Q: A tryptophan lies among the hydrophobic side chains of this site on barrier-to-autointegration factor 1 from Bdelloidea, and an 81-residue minibinder is modelled against it.

The target sequence is: MSSSTTQKFREFMAEPIGDKSIRDVPGIGDVLGTKLSEAGYERAYTLFGKYLLCDKDVEQFQDWIQTQCGANSHQAKSAAQAFADWAEAFI

The starting binder is: SLAALAKKSLKILLKVADKILDKAEREGKTKKEINEDLIKLVAEGYEFMERESGGKMPSSLILKVIEKVIDAALKRMRRMQ

Co-folded model of the target and the binder:
């Protein structure tokens, strides 16, 4: 079973982003979520805005989030892929 | 209608993005500083559309408007280099 089929990923993809917390984004738990919130990324949609500013480039977003909050490559990939898949399905 | 509100919001947010970029040119802001300002615009624009629609605008429509604003800002930023 791949990381894209985890329960958190399935829940994120099941509905619009809405006002979801940063901690609802796949790959982002309490530790990373706290660091991102302190940097001004309180909501999933704010972090999605960063993905848009990365020109929807998954690798650029992955590099940024690893530097910004210390995400490992797996966590960074999970968040980036969730946003890319969400954007493709919903916008 | 929600579509009319989205069109109005797009015009407003494009003007705000242009003002952010105008200020950035005057002050010699870095790409990082500009991106920080545009992230604030993302949050404010989302909240504006949510508030103006009484919570009825779906996030997919809100984020489509924001995508258009960000795409336009990125295009201008490439010309500013």
């Amino acid at each position: 079973m791949s990381s894209s089929t985890t329960q958190k990923f399935r829940e994120f993809m099941a509905e619009p982003i809405g006002d979801k917390s940063i901690r609802d984004v796949p790959g982002i738990g309490d530790v990373l979520g706290t660091k991102l919130s302190e940097a001004g990324y309180e909501r999933a949609y704010t972090l999605f805005g960063k993905y848009l500013l990365c020109d929807k480039d998954v690798e650029q977003f992955q590099d940024w989030i690893q530097t910004q909050c210390g995400a490992n490559s797996h966590q960074a990939k999970s968040a980036a892929q969730a946003f890319a898949d969400w954007a493709e399905a919903f916008i | 209608s929600l579509a009319a509100l989205a069109k109005k919001s797009l015009k407003i947010l494009l003007k705000v993005a242009d003002k952010i970029l105008d200020k950035a040119e005057r002050e010699g802001k870095t790409k990082k500083e500009i991106n920080e300002d545009l992230i604030k615009l993302v949050a404010e624009g989302y909240e504006f559309m949510e508030r103006e629609s009484g919570g009825k605008m779906p996030s997919s429509l809100i984020l489509k408007v924001i995508e258009k604003v960000i795409d336009a800002a990125l295009k201008r930023m490439r010309r500013m280099q």

Where do the answers come from?

A: Structures and binding effects alike are computed from modelled interfaces, not measured. Each step makes substitutions in the template, the best binder so far, and is compared with it. The binder initially meets the target through its second and third helices.

Q: Which way does leucine in place of Ile39 shift predicted affinity?

A: Downward. This second-helix isoleucine packs against the target's Tyr41, Gly49, Lys50 and Leu53. Leucine trades Lys50 for Thr46. Both side chains are hydrophobic and equal in size, so shape probably makes the difference. Ile39 stays.

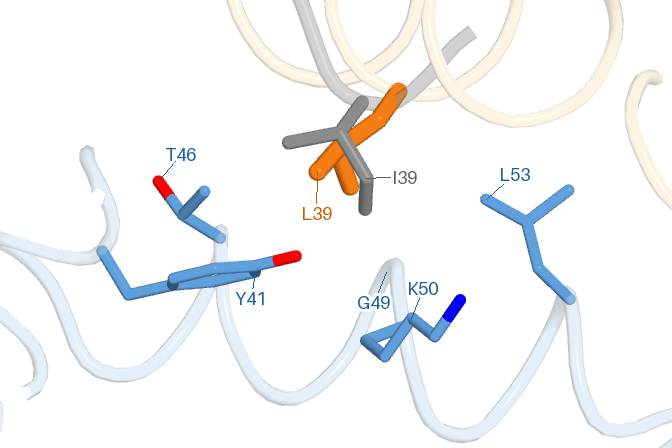
Leucine (orange) in place of Ile39 (gray), with target Tyr41, Thr46, Gly49, Lys50 and Leu53 in blue. Dashes in these pictures mark polar contacts in a single prediction; some don't hold up in repeat predictions, and the text doesn't count them.

Q: Does phenylalanine in place of Tyr46 damage modelled binding?

A: It does; binding suffers. From the second helix, Tyr46 rests against target Tyr45 and hydrogen-bonds to the backbone of target Gly18. Phenylalanine touches both but lacks the hydroxyl, so the lost bond is the likely cost. Tyr46 stays.

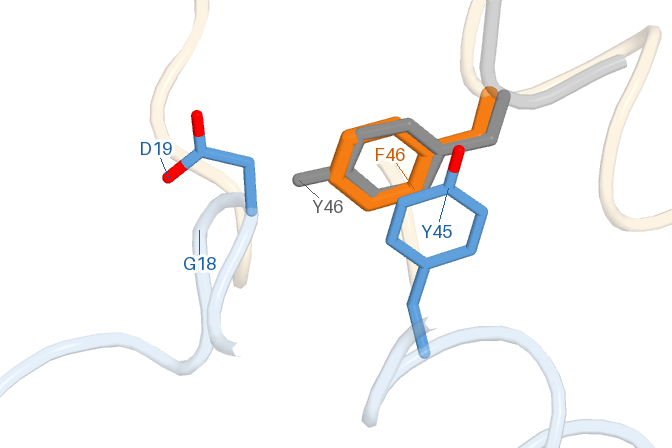
Phenylalanine in place of Tyr46, with target Gly18, Asp19 and Tyr45.

Q: Is predicted binding impaired by phenylalanine in place of both Asn35 and Tyr46?

A: Yes, severely. No reliable pose emerges. The drop exceeds that with Phe46 alone, suggesting that a bulky ring fits poorly where second-helix Asn35 only grazes target Lys50 and Leu53. Neither is kept.

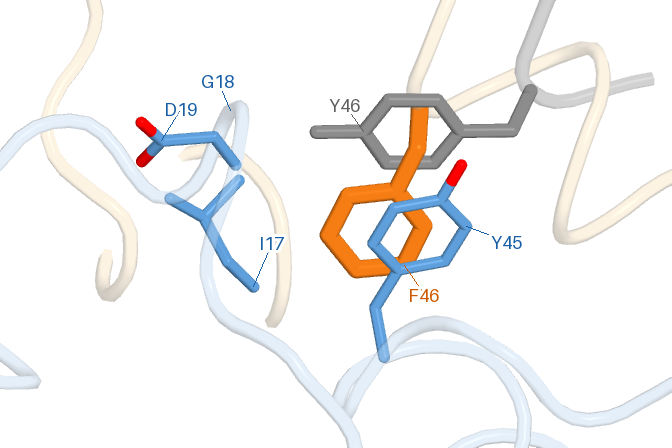
Phenylalanine in place of Tyr46, with target Ile17, Gly18, Asp19 and Tyr45.

Q: Is modelled binding worse or better with lysine in place of Leu63?

A: Far worse. Leu63, on the third helix, nestles against the target's Ile17, Phe48 and Trp86, the site's tryptophan. With lysine the model finds no convincing placement, plausibly because burying a charge there is costly. Leu63 stays.

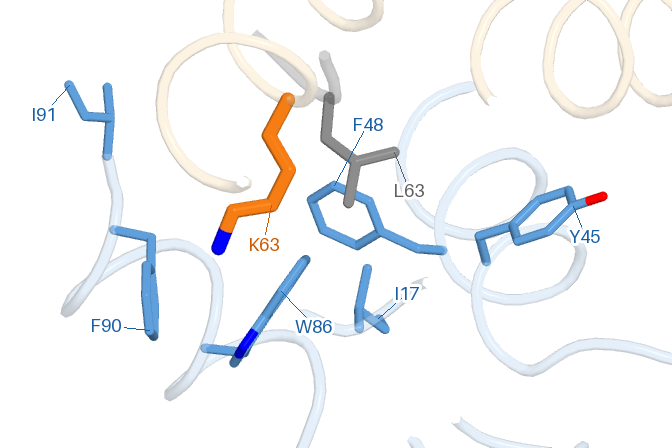
Lysine in place of Leu63, with target Ile17, Phe48, Trp86 and their neighbours.

Q: Predict how alanine in place of Leu63 shifts affinity.

A: Sharply downward is the prediction, again without a dependable pose. Alanine carries no charge, so this hydrophobic patch apparently also needs enough side chain to fill it. The template keeps leucine.

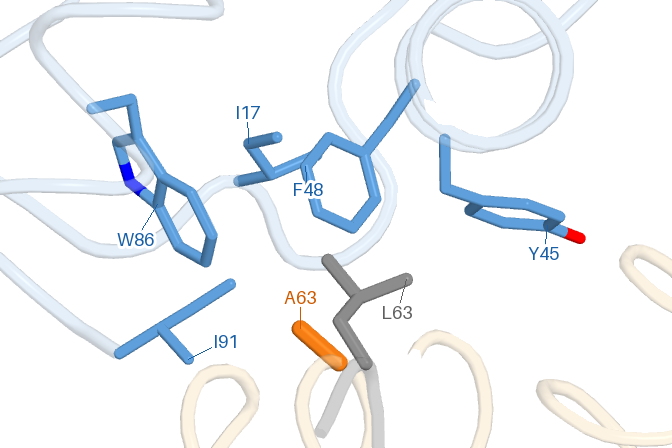
Alanine in place of Leu63, with target Ile17, Tyr45, Phe48, Trp86 and Ile91.

Q: Assess whether asparagine in place of Ser59, with threonine in place of Ser60, damages binding.

A: It does, in the model. Both sit on the third helix. Threonine adds target Pro16 and Trp86 to serine's contact with target Phe90. However, Ser59's hydrogen bonds to the target backbone at Ile17 and Gly18 vanish, as does Tyr46's. Those losses may outweigh the added packing. Both serines stay.

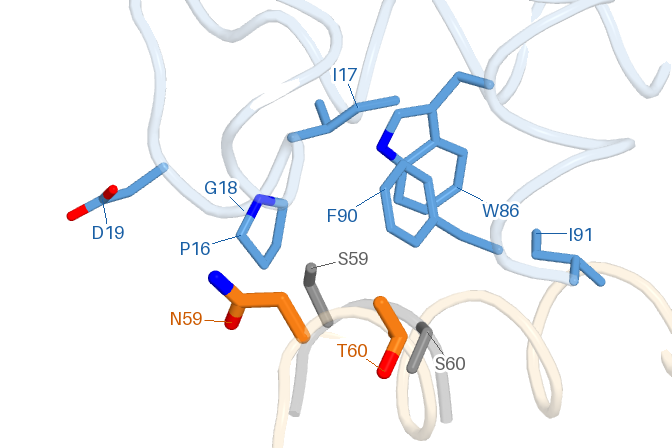
Asparagine and threonine in place of Ser59 and Ser60, with target Pro16, Ile17, Gly18, Trp86 and Phe90.

Q: Is predicted binding impaired by methionine in place of both Lys29 and Ser60?

A: Not at all; it's enhanced, and this becomes the template. Position 29, in a loop, makes no lasting target contact either way. Met60 touches target Phe90, as serine does, and binder Asn35 now settles against target Leu53. Methionine may suit the aromatic ring better, but neither substitution is tested alone.

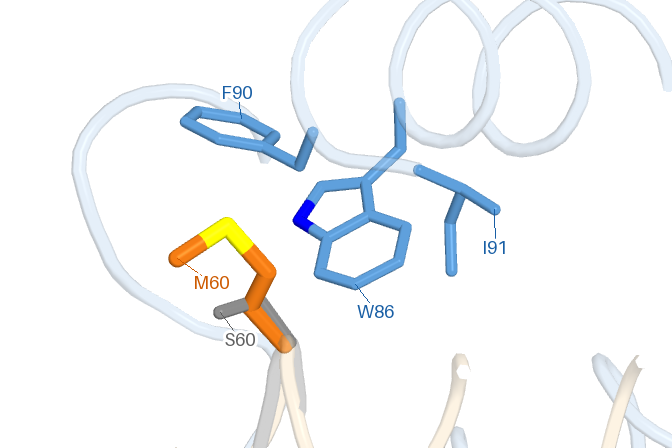
Methionine in place of Ser60, with target Trp86, Phe90 and Ile91.

Q: Is modelled binding worse or better with glycine in place of Glu47 and leucine in place of Ile66?

A: Worse. Glu47, on the second helix, skims target Tyr45, and Ile66, on the third, skims target Leu52. Neither replacement holds a contact. Glycine may loosen its helix, though the blame cannot be divided. Both are dropped.

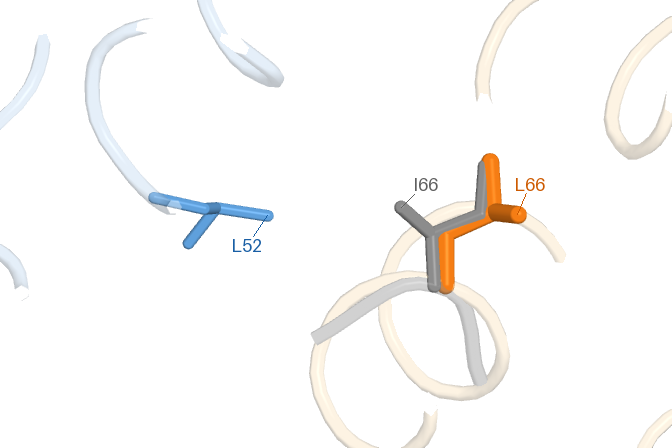
Leucine in place of Ile66, with target Leu52.

Q: Where does tyrosine in place of Ile66 send predicted affinity?

A: Steeply downward, with no trustworthy pose. Since isoleucine hardly reaches target Leu52, the large ring may be crowding the interface or disturbing the binder's own packing. Ile66 stays.

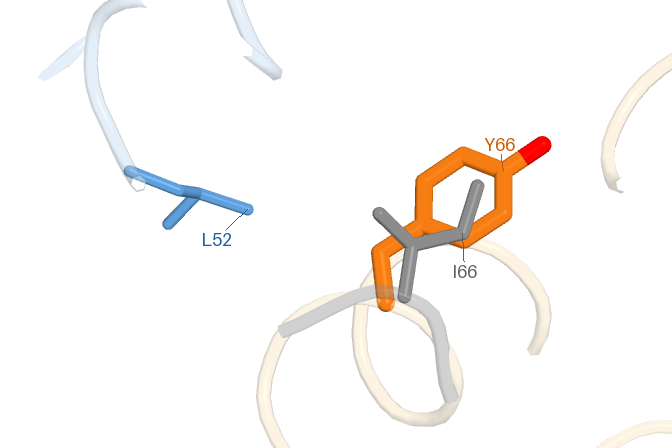
Tyrosine in place of Ile66, with target Leu52.

Q: Does methionine in place of Glu47 damage modelled binding?

A: It does. Both side chains merely brush target Tyr45, so the contacts leave the decline unexplained. The template is unchanged.

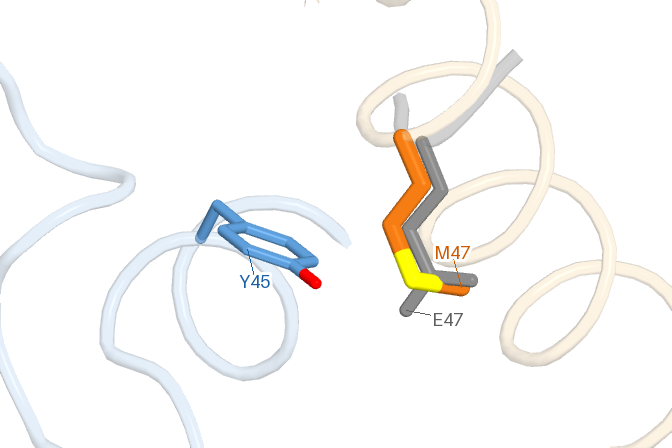
Methionine in place of Glu47, with target Tyr45.

Q: Is predicted binding impaired by asparagine in place of Leu74?

A: Yes, heavily. Leu74, on the third helix, lies against target Leu53 and Asp55. Asparagine gives up both for a hydrogen bond to the backbone of target Leu52, apparently a poor exchange for hydrophobic coverage. Leu74 stays.

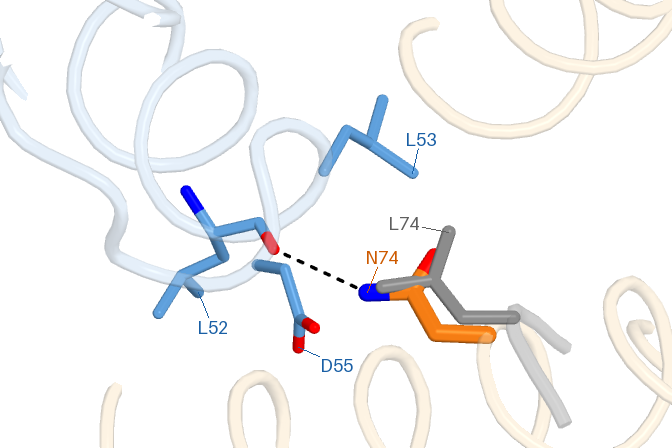
Asparagine in place of Leu74, with target Leu52, Leu53 and Asp55.

Q: Is modelled binding worse or better with asparagine in place of Ala43?

A: Better, and it joins the template. This second-helix alanine scarcely touches target Tyr45, whereas asparagine packs against target Thr46 and hydrogen-bonds to it. Binder Glu67 also gains packing with target Lys56, while Ile39 loses target Gly49. The amide probably helps by finding a polar partner where alanine offers little.

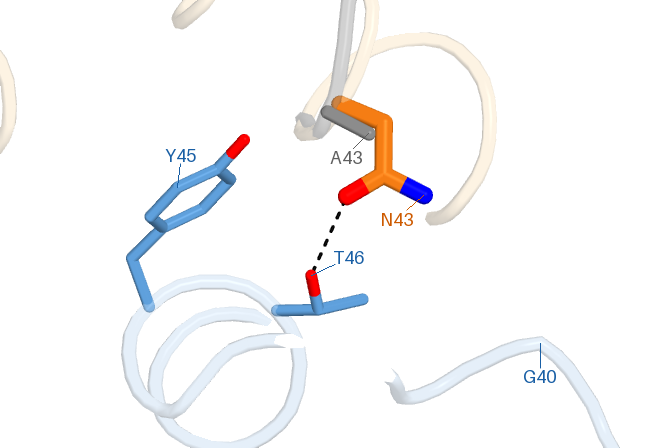
Asparagine in place of Ala43, with target Gly40, Tyr45 and Thr46.

Q: Predict the shift in affinity with glycine in place of Asn35 and alanine in place of Tyr46.

A: A large drop is expected. Gly35 only grazes target Leu53. Ala46 still meets target Tyr45, but Tyr46's bond to target Gly18 is gone, and so is Ser59's. A new salt bridge from binder Glu50 to target Arg43 evidently cannot compensate. This fits a role for the tyrosine, though glycine may share the blame. Neither is kept.

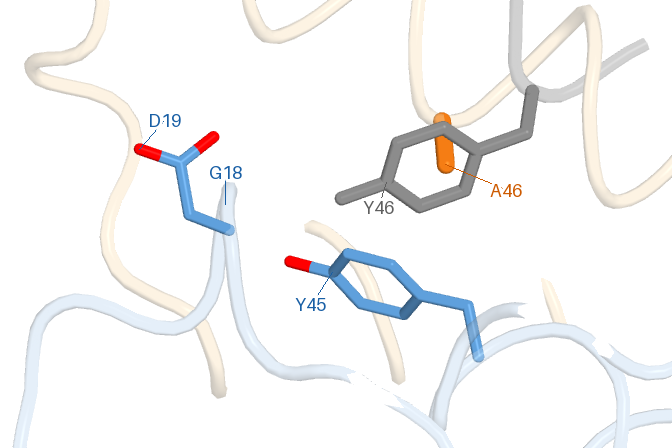
Alanine in place of Tyr46, with target Gly18, Asp19 and Tyr45.

Q: Assess whether isoleucine in place of Ser59, with phenylalanine in place of Leu63, damages binding.

A: It does; predicted binding suffers greatly. Ile59 touches target Pro16 and Gly18 but loses serine's backbone bond. Phe63 adds target Tyr45 to leucine's partners, while binder Lys64 and Glu67 lose target Ile91. The extra bulk may displace the helix, with either substitution responsible. Both are discarded.

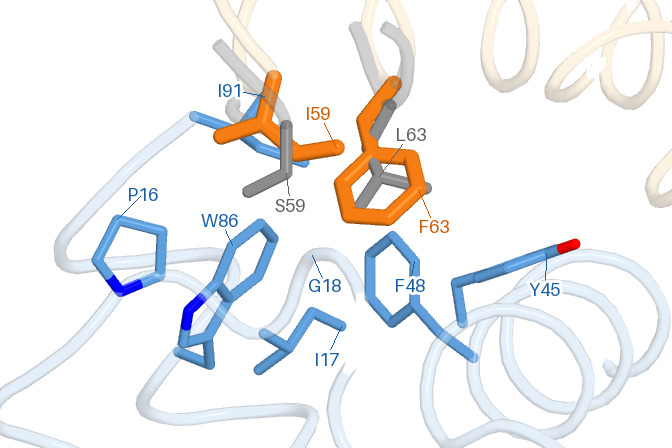
Isoleucine and phenylalanine in place of Ser59 and Leu63, with target Pro16, Gly18, Tyr45, Phe48 and Trp86.

Q: Is modelled binding impaired by tyrosine in place of Lys64?

A: Yes, impaired. From the third helix, lysine lies against Ile91, the target's last residue. Tyrosine makes no persistent contact, perhaps because a rigid ring cannot follow the flexible chain's path. Lys64 stays.

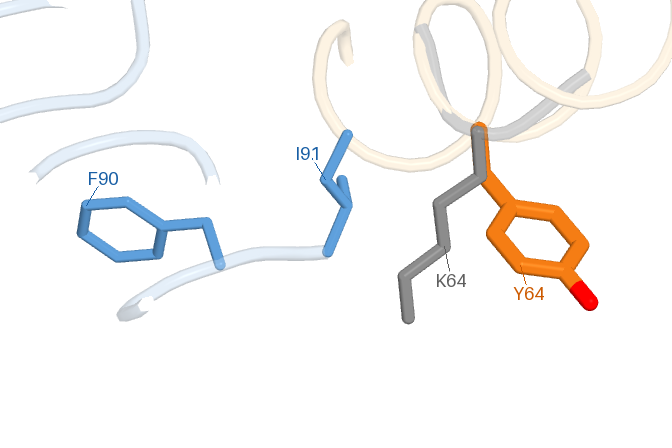
Tyrosine in place of Lys64, with target Phe90 and Ile91.

Q: Is predicted binding worse or better with aspartate in place of Val42 and alanine in place of Glu67?

A: Much worse. Second-helix Val42 covers target Gly49, which aspartate barely reaches. On the third helix, alanine retains target Leu52 but loses glutamate's packing with target Lys56 and Ile91 and its salt bridge to Lys56. Either a charge near the packed centre or the missing ion pair could be costly. Neither is kept.

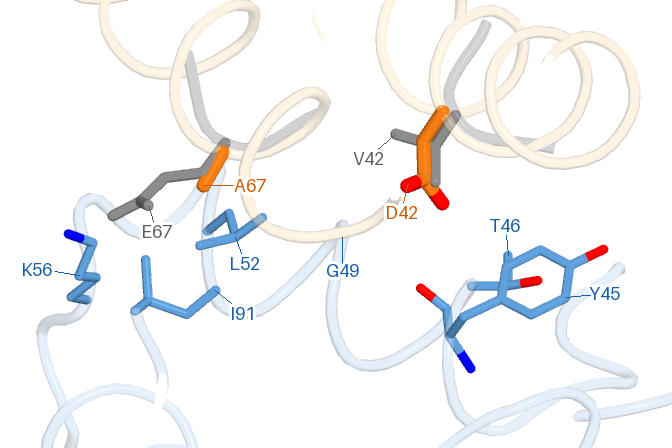
Aspartate and alanine in place of Val42 and Glu67, with target Gly49, Leu52, Lys56 and Ile91.

Q: Which way do lysine in place of Glu47 and arginine in place of Lys64 shift predicted affinity?

A: Upward, and both enter the template. Lys47, like glutamate, just skims target Tyr45. Arg64 keeps the contact with target Ile91 and adds a hydrogen bond to the backbone of target Phe90. That bond is a plausible reason, but the paired substitutions cannot be credited separately.

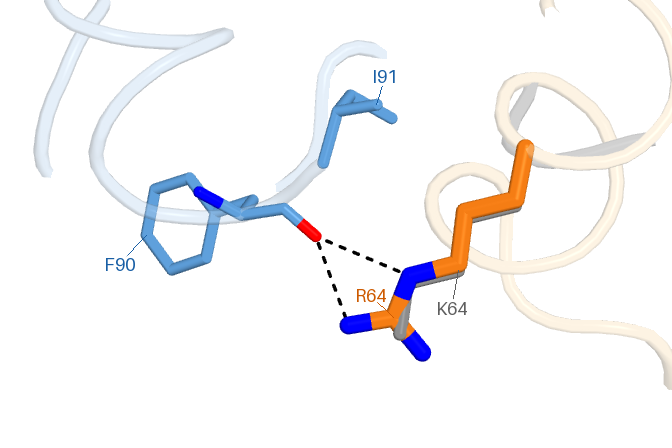
Arginine in place of Lys64, with target Phe90 and Ile91.

Q: Does serine in place of Asn35 damage modelled binding?

A: It doesn't; binding is about the same. Both make only glancing contact with target Lys50 and Leu53, so another small polar residue seems tolerated. The template retains Asn35.

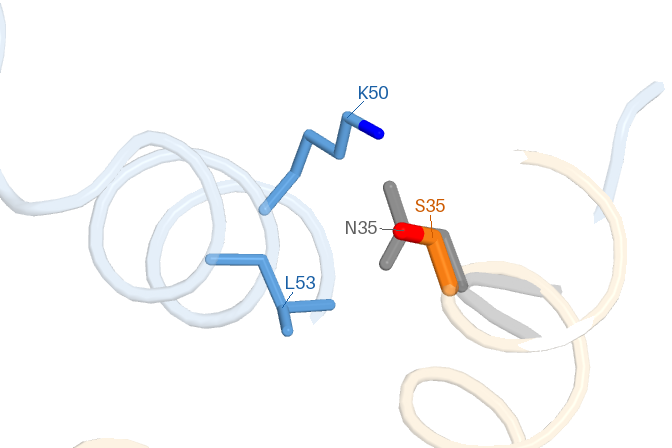
Serine in place of Asn35, with target Lys50 and Leu53.

Q: Is predicted binding impaired by lysine in place of Ala4 and alanine in place of Ser9?

A: No, it's essentially preserved. Both positions lie on the first helix and make no sustained target contact before or after. The template stands.

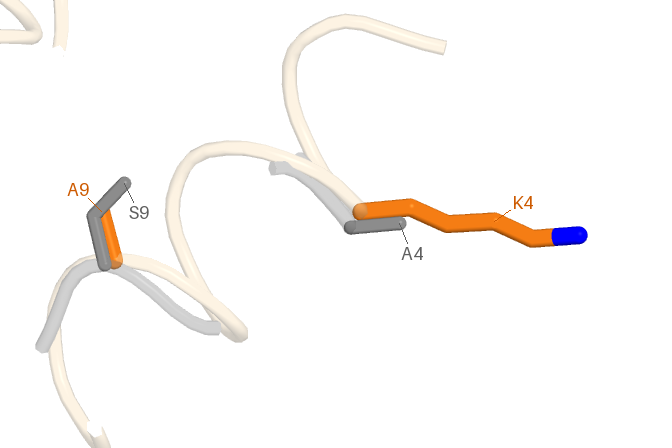
Lysine and alanine in place of Ala4 and Ser9, with no target residue close enough to draw.

Q: Which design comes out best overall?

A: The template carrying Met29, Asn43, Lys47, Met60 and Arg64. It is predicted to bind far better than the starting design, with a confidently modelled interface.

Its sequence is: SLAALAKKSLKILLKVADKILDKAEREGMTKKEINEDLIKLVNEGYKFMERESGGKMPSMLILRVIEKVIDAALKRMRRMQ

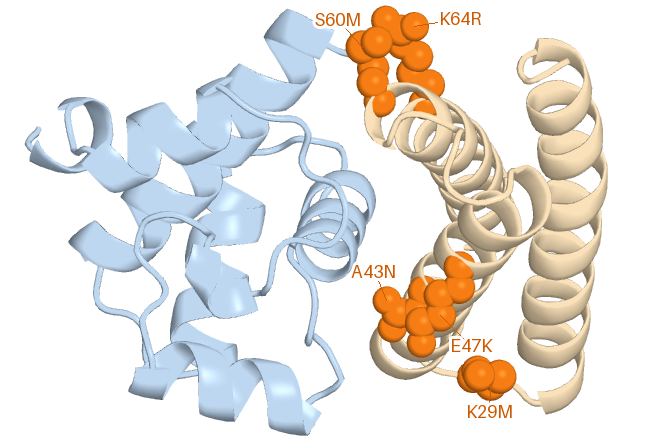
The final complex, with the target pale blue, the binder pale orange and the side chains that differ from the start as orange spheres.

Q: What does this target want from a binder?

A: The predictions favor well-fitted aliphatic side chains: Leu63 against target Ile17, Phe48 and Trp86, and Ile39 and Leu74 against target Leu53. Binder Leu38, Val42 and Ile70 complete that surface, though none is varied alone.

Around it, they favor precisely placed polar groups: Tyr46 and Ser59 bonding to the target backbone around Gly18, and Asn43 bonding to target Thr46. Paired substitutions also support Glu67 opposite target Lys56, and Met60 and Arg64 beside target Phe90.

They disfavor charging or shrinking binder position 63, putting asparagine at 74, removing the hydroxyl at 46, and placing aromatic rings at 64, 66 and probably 35. In these models, an added contact tends to disappoint when it displaces a well-matched one.